The target is NADH-quinone oxidoreductase subunit NuoE.

Target sequence: MELDKVDEIIDGYVGEEGILIQLLLDIQSELNWIPKEALERISERLKIPVSQIYRIASFYKAMSLTPRGKHIINVCLGTACHVRGGQRIMDRAKELLGIKEGETTPDMKFTLERVNCLGCCALGPVVVVDGEYHGKVAPAKVEKTLKSYD

Starting binder: GMSYKERILEAYNEVGKEVEKKLEKQGKGKVSAEELAFLMTKEIKKRLKDDKKFYKLMFFMVNAAAENIPSDEVTLEEFMNHLMEDAKIFL

Predicted structure:
């Protein structure tokens, strides 16, 4: 666990209100998940009960309190992307990775997640890997897309 | 001044009014929560071009609200009630 990076992120929020969601999302972006030690460090630094921090982190499906893969794959299954074949993209990803939606490959390389709206329906179907957007992905291109990530 | 929480709630209210105008123009009373989230996201982007922290948080909460509403037939009022309550609880 890199508490130095956690502390650096916390430093950016000291003295501000209504910041727990953003703080937790920033930590997850840096570490791929939210370790228990990070929750405890926030509690220590910002004088917020750990139960309050845990309540937020456990409420949101987009926040993970368990380790995730090296690469995070988000497949858009919102209405617009669904019409453009987003489910076929998800099905292909499941097949290639041998896992279900919300799961992580045994080698800890990929975590496969769905997302409902990315705000970019003109690009659909959309797959996002580590924040990198791949628009107009056809099922035949999924394997090539994923293999570009080591 | 206005607190961070109050700014977010006010921004959601302003965005909601613009989405309401679009839905009325289209003659739509109920749509999917995902469509409402999409419309709100577009409006949020227009209003918060250079305020990345604000935009990311608002985008996150709008989509989380849509995921928690398992209906294809939702009024904007119903969607906004869920969104605003989440913001009041967690911000």
């Amino acid at each position: 666990m890199e508490l130095d990076k956690v502390d650096e992120i916390i430093d950016g929020y000291v003295g501000e209100e209504g910041i727990l969601i953003q703080l937790l999302l920033d930590i997850q972006s840096e570490l791929n998940w939210i370790p228990k030690e990070a929750l405890e460090r926030i509690s220590e630094r910002l004088k917020i009960p750990v139960s309050q921090i845990y309540r937020i982190a456990s409420f949101y499906k987009a926040m993970s309190l368990t380790p995730r893969g090296k690469h995070i794959i988000n497949v858009c299954l919102g209405t617009a992307c669904h019409v453009r074949g987003g489910q076929r993209i998800m099905d292909r990803a499941k097949e290639l990775l041998g896992i279900k939606e919300g799961e992580t490959t045994p080698d800890m390389k990929f975590t496969l997640e769905r997302v409902n709206c990315l705000g970019c329906c003109a690009l659909g179907p959309v797959v996002v890997v580590d924040g990198e957007y791949h628009g107009k992905v056809a099922p035949a291109k999924v394997e090539k897309t994923l293999k570009s990530y080591d | 001044g206005m607190s961070y929480k109050e700014r977010i709630l006010e921004a959601y209210n302003e965005v909601g009014k613009e989405v309401e105008k679009k839905l009325e123009k289209q003659g739509k009373g109920k749509v999917s929560a995902e469509e409402l989230a999409f419309l709100m996201t577009k409006e949020i982007k227009k209003r918060l071009k250079d305020d990345k922290k604000f935009y990311k948080l608002m985008f996150f909460m709008v989509n989380a609200a849509a995921e928690n509403i398992p209906s294809d037939e939702v009024t904007l009022e119903e969607f906004m009630n869920h969104l605003m309550e989440d913001a009041k609880i967690f911000l």

Every structure and outcome here is a computed prediction, with nothing measured in a laboratory.

## Round 1: positions 48, 57 and 67

Swapping the binder's leucine 48 to tyrosine, leucine 57 to lysine and glutamate 67 to aspartate greatly weakens the predicted interaction. Leu57 originally rests against target Ile21 and Gln22, so a charge beside that isoleucine may be costly, but the variant has no reliable placement to inspect. The starting design remains the incumbent, the best so far, on which each new variant is built.

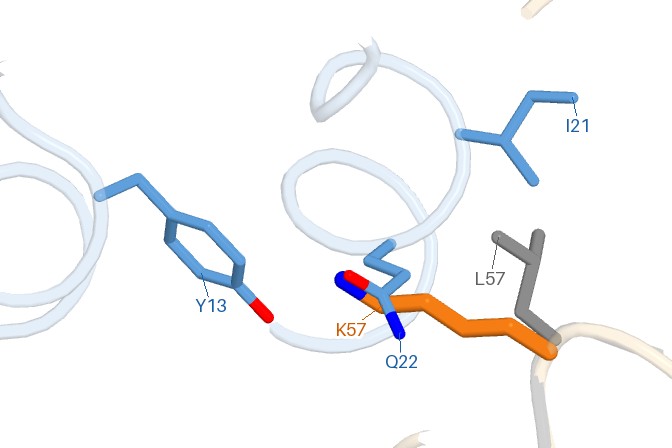
Leucine 57 to lysine, overlaid on the earlier pose, with the old side chain gray, the new orange, and target Tyr13, Ile21 and Gln22 blue. These views use one predicted model apiece and draw its polar contacts as dashes; the description keeps to bonds found in a majority of the models.

## Round 2: position 38

Phenylalanine 38 to histidine is classed as roughly neutral for predicted affinity. The ring trades target Cys117 and Cys121 for Ala80. Elsewhere, binder Lys53 reaches target Tyr13 and Gln22, while binder Asn63 leaves Cys117. Gains and losses may cancel, and the swap is not kept.

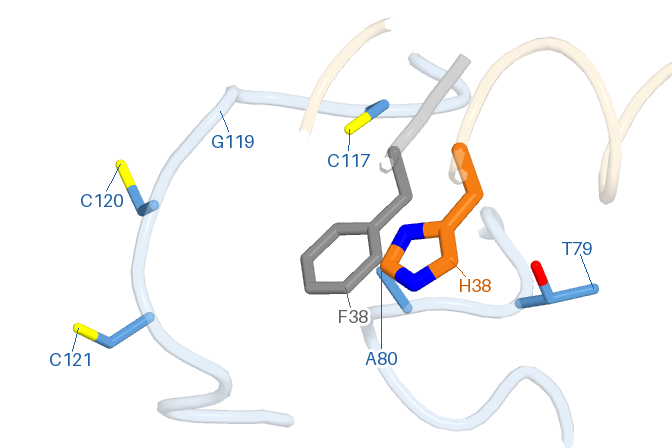
Phenylalanine 38 to histidine, near target Ala80, Cys117 and Cys121.

## Round 3: position 59

If binder phenylalanine 59 is changed to valine, the target is expected to find an essentially unchanged partner. The shorter side chain gives up the ring's contact with target Leu118, suggesting that this hydrophobic pairing contributes little. The incumbent stays.

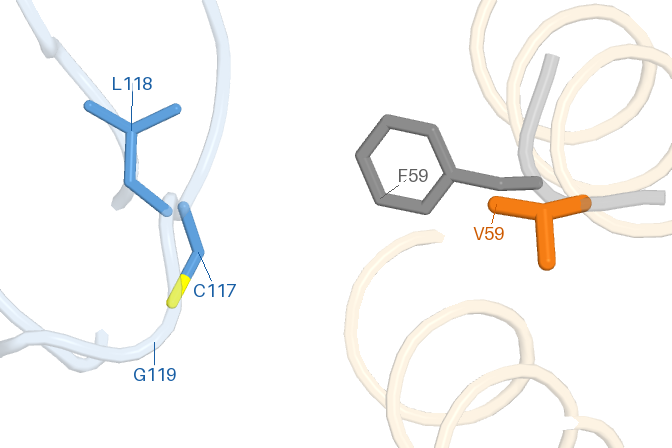
Phenylalanine 59 to valine, beside target Cys117, Leu118 and Gly119.

## Round 4: positions 34, 57 and 90

Together, glutamate 34 to glutamine, leucine 57 to asparagine and phenylalanine 90 to valine sharply weaken modelled binding and are discarded. No dependable complex emerges. In the incumbent, Glu34 hydrogen-bonds to target Thr79, and Phe90 nestles against target Ile56, Phe59 and Tyr60. Shrinking that ring while making position 57 polar plausibly strips away hydrophobic packing, though the effects cannot be separated.

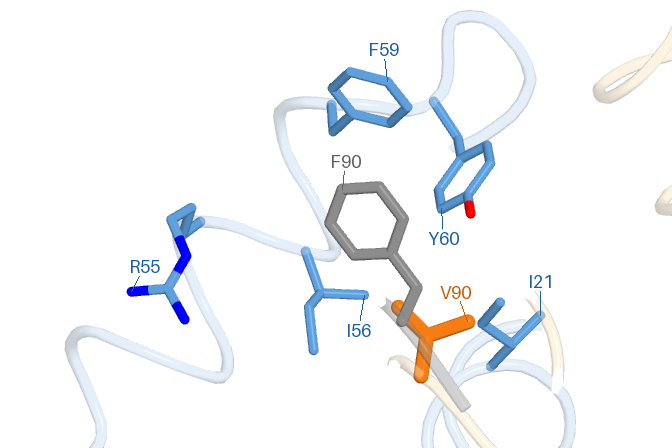
Phenylalanine 90 to valine, facing target Ile56, Phe59 and Tyr60.

## Round 5: positions 59, 61 and 91

Phenylalanine 59 to tryptophan, methionine 61 to glutamate and leucine 91 to isoleucine are jointly predicted to be affinity-reducing, so the incumbent holds. Trp59 hydrogen-bonds to the target's Cys117 backbone, Glu61 leaves target Ile21 to hydrogen-bond with Tyr60, and Ile91 meets target Gly18. Binder Lys45 loses its bond to the target's Gly119 backbone. The new bonds may not repay that loss and the cost of partly burying a carboxylate.

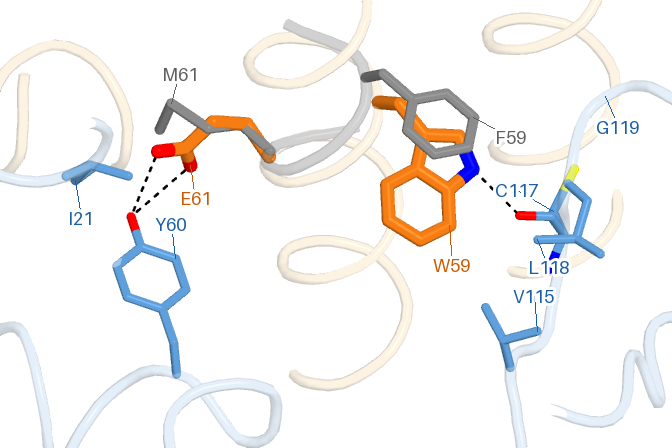
Methionine 61 to glutamate and phenylalanine 59 to tryptophan, with target Ile21, Tyr60 and Cys117.

## Round 6: positions 61, 63 and 89

With methionine 61 to arginine, asparagine 63 to tyrosine and isoleucine 89 to valine, the binder becomes a far looser predicted partner and is set aside. Before the swaps, Met61 touches target Ile21, Asn63 touches target Cys117, and Ile89 has no consistent partner. Charge at 61 or bulk at 63 could be responsible, but the variant's position is too uncertain to tell.

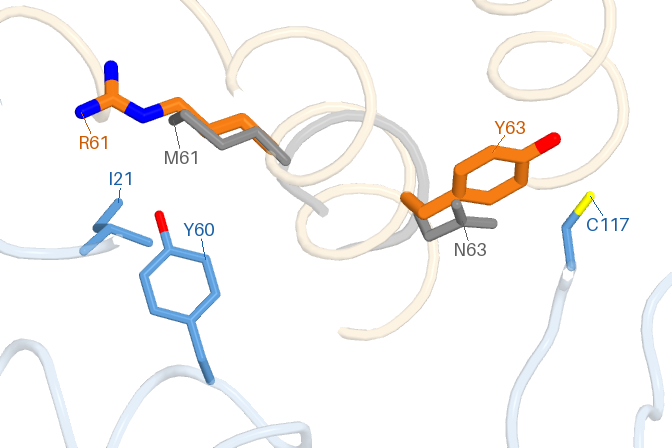
Asparagine 63 to tyrosine and methionine 61 to arginine, with target Ile21, Tyr60 and Cys117.

## Round 7: position 86

The thing to know about aspartate 86 to isoleucine is that it severely weakens the computed interaction. Asp86 only grazes target Phe59, which does not explain why the variant lacks a convincing binding mode. The aspartate stays.

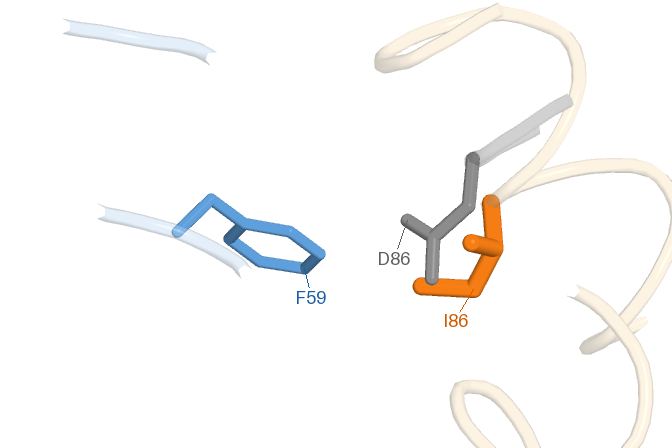
Aspartate 86 to isoleucine, beside target Phe59.

## Round 8: position 38

Phenylalanine 38 to valine comes out about affinity-neutral in the prediction and is not adopted. Valine keeps target Cys117 but loses Cys121. Binder Tyr4 drops its hydrogen bond to target Gln22, while binder Lys53 and Leu91 gain packing. Here, position 38 seems not to need a ring.

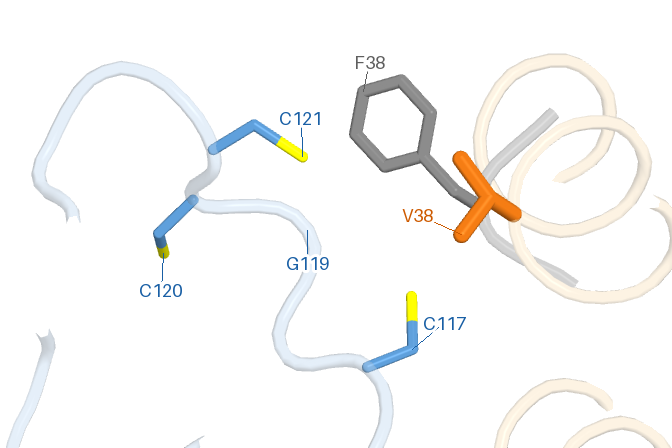
Phenylalanine 38 to valine, near target Cys117 and Cys121.

## Round 9: position 56

Swapping lysine 56 to isoleucine gives the target a looser partner in the model, so lysine is retained. Neither side chain steadily engages the target. Binder Asn63 loses target Cys117, but that also happens with the neutral swaps, leaving the decline unexplained.

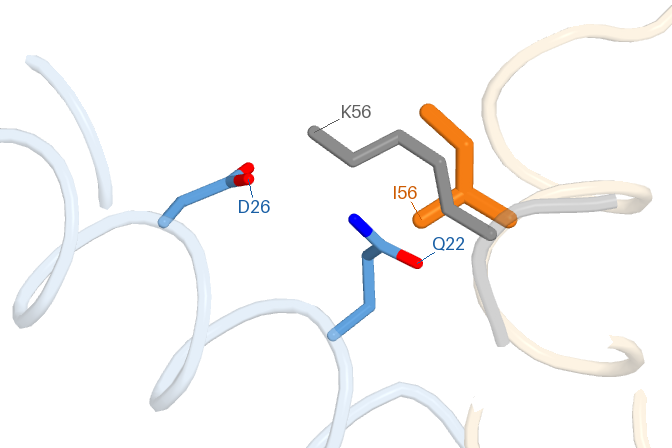
Lysine 56 to isoleucine, with target Gln22 and Asp26.

## Round 10: position 64

Alanine 64 to glycine strengthens the predicted interaction and gives a new incumbent. Alanine's methyl group presses on target Tyr60, which glycine merely brushes. Binder Glu67 now meets target Lys61, and binder Asn68 and Asp86 settle against target Phe59, although binder Tyr4 and Asn63 lose some packing. Glycine usually destabilizes a helix, but here removing the methyl may let its neighbours approach the target.

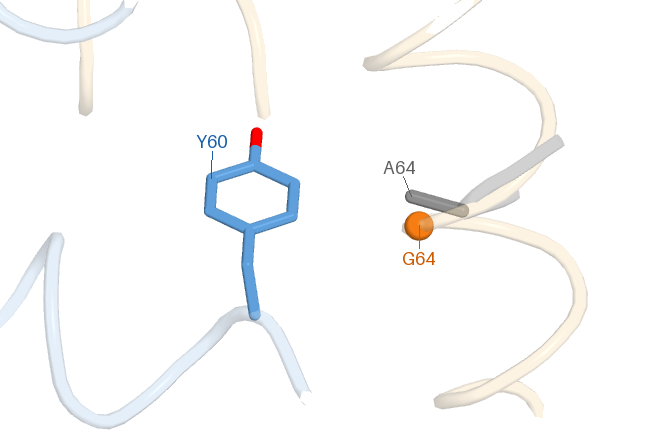
Alanine 64 to glycine, opposite target Tyr60.

## Round 11: positions 38, 41 and 67

Phenylalanine 38 to histidine, threonine 41 to isoleucine and glutamate 67 to aspartate are computed to be affinity-enhancing as a set, and all are carried forward. His38 lies against target Ala80 and Cys121, and Ile41 packs against target Cys117, which threonine hardly reached. Asp67 keeps target Lys61, a suitable neighbour for an acid, and adds a hydrogen bond to Asn116. Binder Asn63 also gains one to the Cys117 backbone.

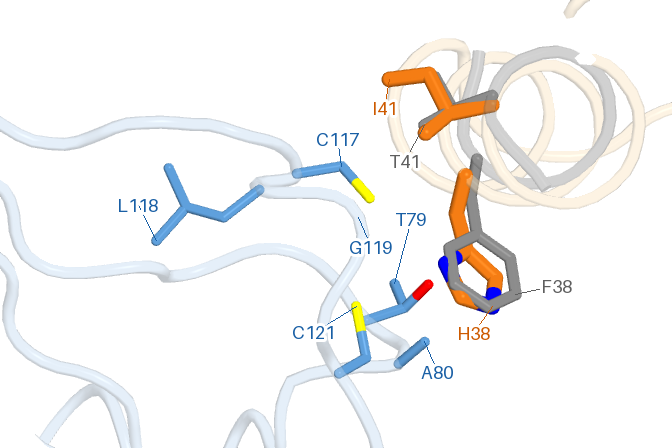
Phenylalanine 38 to histidine and threonine 41 to isoleucine, with target Ala80, Cys117 and Cys121.

## Round 12: positions 59, 63 and 64

If phenylalanine 59 to leucine, asparagine 63 to serine and glycine 64 to phenylalanine are introduced, a much looser partner is expected, and none is kept. Without a trustworthy complex, the reasons are tentative: a ring at 64 could crowd target Tyr60, and serine may be too short to reach the target's Cys117 backbone. Leucine also replaces a ring touching target Cys117 and Leu118.

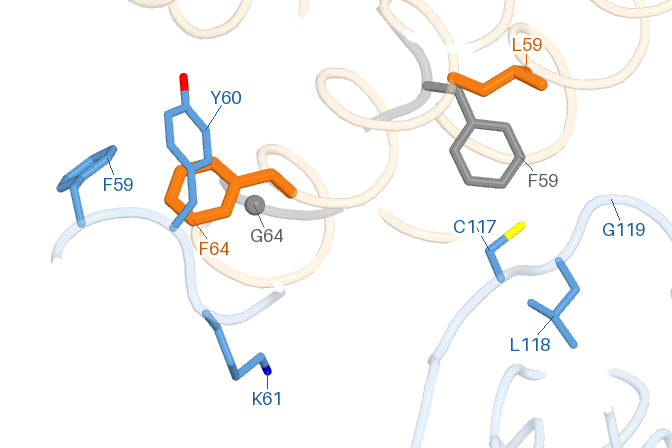
Glycine 64 to phenylalanine and phenylalanine 59 to leucine, with target Tyr60, Cys117 and Leu118.

## Round 13: position 41

Returning isoleucine 41 to threonine weakens modelled binding, so isoleucine stays. Threonine still touches target Cys117, but binder Asn63 loses its backbone hydrogen bond there, while binder Glu34 gains one to target Thr79. This reversal isolates a contribution from Ile41, whose larger nonpolar side chain may steady the Cys117 loop.

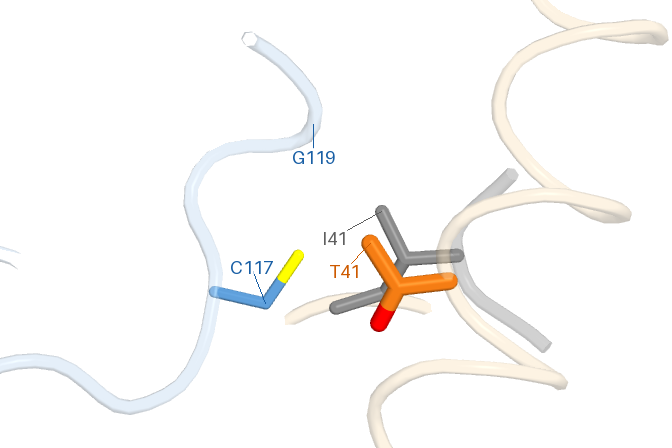
Isoleucine 41 to threonine, beside target Cys117 and Gly119.

## Round 14: positions 4, 61 and 67

Tyrosine 4 to valine, methionine 61 to histidine and aspartate 67 to asparagine are predicted to be strongly affinity-reducing and are dropped. The variant cannot be placed with confidence. It shrinks the side chain at target Gly18, puts a polar ring by target Ile21 and removes the charge near target Lys61, any of which might contribute.

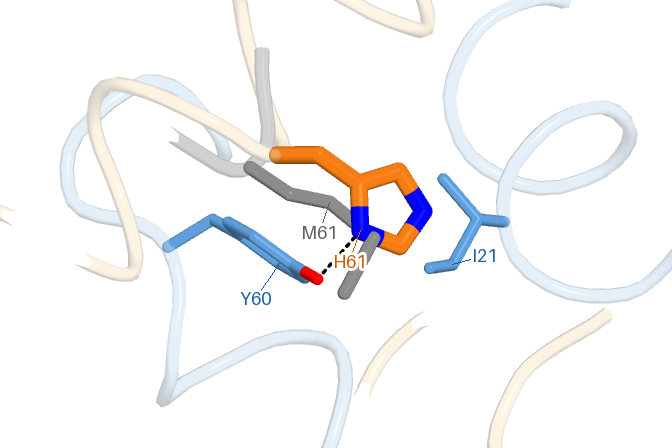
Methionine 61 to histidine, near target Ile21 and Tyr60.

## Round 15: positions 57, 67 and 68

Leucine 57 to methionine, aspartate 67 to alanine and asparagine 68 to tyrosine make a far looser computed partner, leaving the incumbent in place. Met57 preserves contact with target Ile21 and Gln22, and Tyr68 adds hydrogen bonds to the backbone of target Phe59 and Lys61. Ala67, however, loses target Lys61 and the bond to Asn116. That loss is a plausible cause, though it is not tested alone.

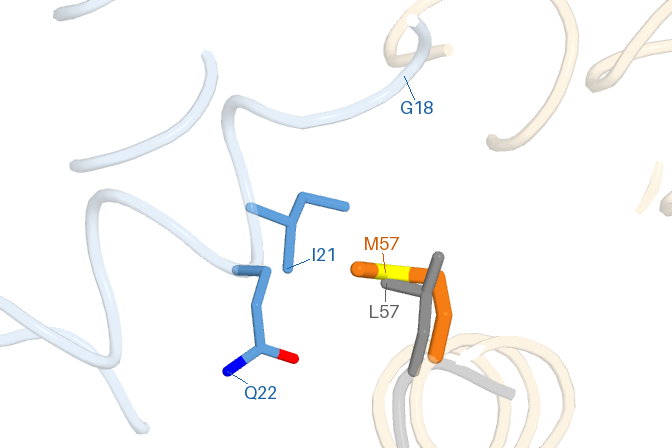
Leucine 57 to methionine, with target Gly18, Ile21 and Gln22.

## Round 16: positions 4, 45 and 59

Tyrosine 4 to leucine, lysine 45 to methionine and phenylalanine 59 to lysine strengthen the predicted interaction, and all are kept. Leu4 maintains contact with target Gly18. Met45 replaces a backbone hydrogen bond to target Gly119 with packing, while Lys59 exchanges packing against target Cys117 and Leu118 for a hydrogen bond to the Leu118 backbone. The loop may prefer this arrangement of polar and nonpolar partners, but no single swap can be credited.

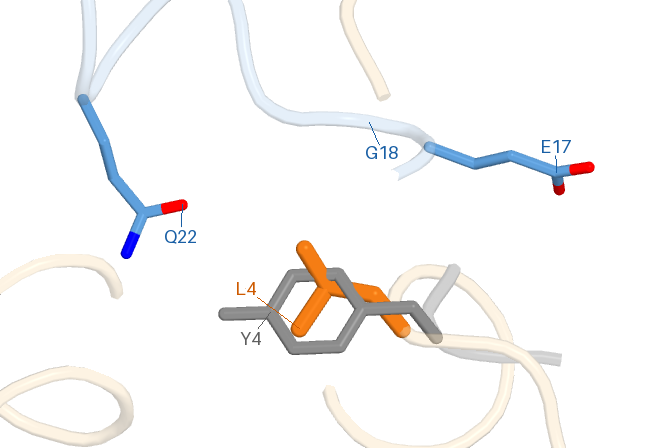
Tyrosine 4 to leucine, near target Glu17, Gly18 and Gln22.

## What the predictions favor

The round 16 design is the best overall, with far better predicted binding than the start. It carries Leu4, His38, Ile41, Met45, Lys59, Gly64 and Asp67.

Final binder: GMSLKERILEAYNEVGKEVEKKLEKQGKGKVSAEELAHLMIKEIMKRLKDDKKFYKLMKFMVNGAADNIPSDEVTLEEFMNHLMEDAKIFL

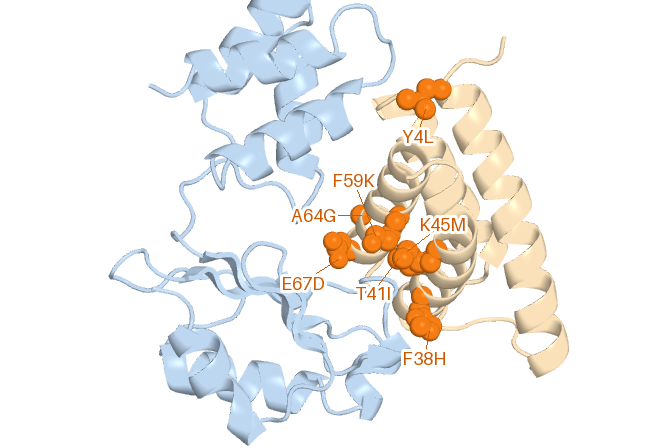
The final complex, with the target pale blue, the binder pale orange and side chains that differ from the start as orange spheres.

The predictions favor a hydrophobic binder face, with Leu57 and Met61 against target Ile21 and Phe90 against target Arg55, Ile56, Phe59 and Tyr60. Binder Phe60, never swapped, spans target Ile21, Leu25, Tyr60, Ala62 and Met63. Opposite target Tyr60, position 64 does best as glycine.

Along the target's Asn116 to Gly119 loop, they favor nonpolar packing from binder Ile41 and Met45, alongside backbone hydrogen bonds from Asn63 and Lys59. An acid at 67 suits target Lys61 and Asn116. Of these choices, only Ile41 is tested alone. Positions 38 and 59 tolerate varied side chains.

The predictions disfavor isoleucine at binder positions 56 and 86, despite little direct contact there. On the less certain evidence of combined swaps, they also argue against polar or charged residues at 57 and 61, bulk at 64, a small side chain at 90, and losing Asn63 or the acid at 67.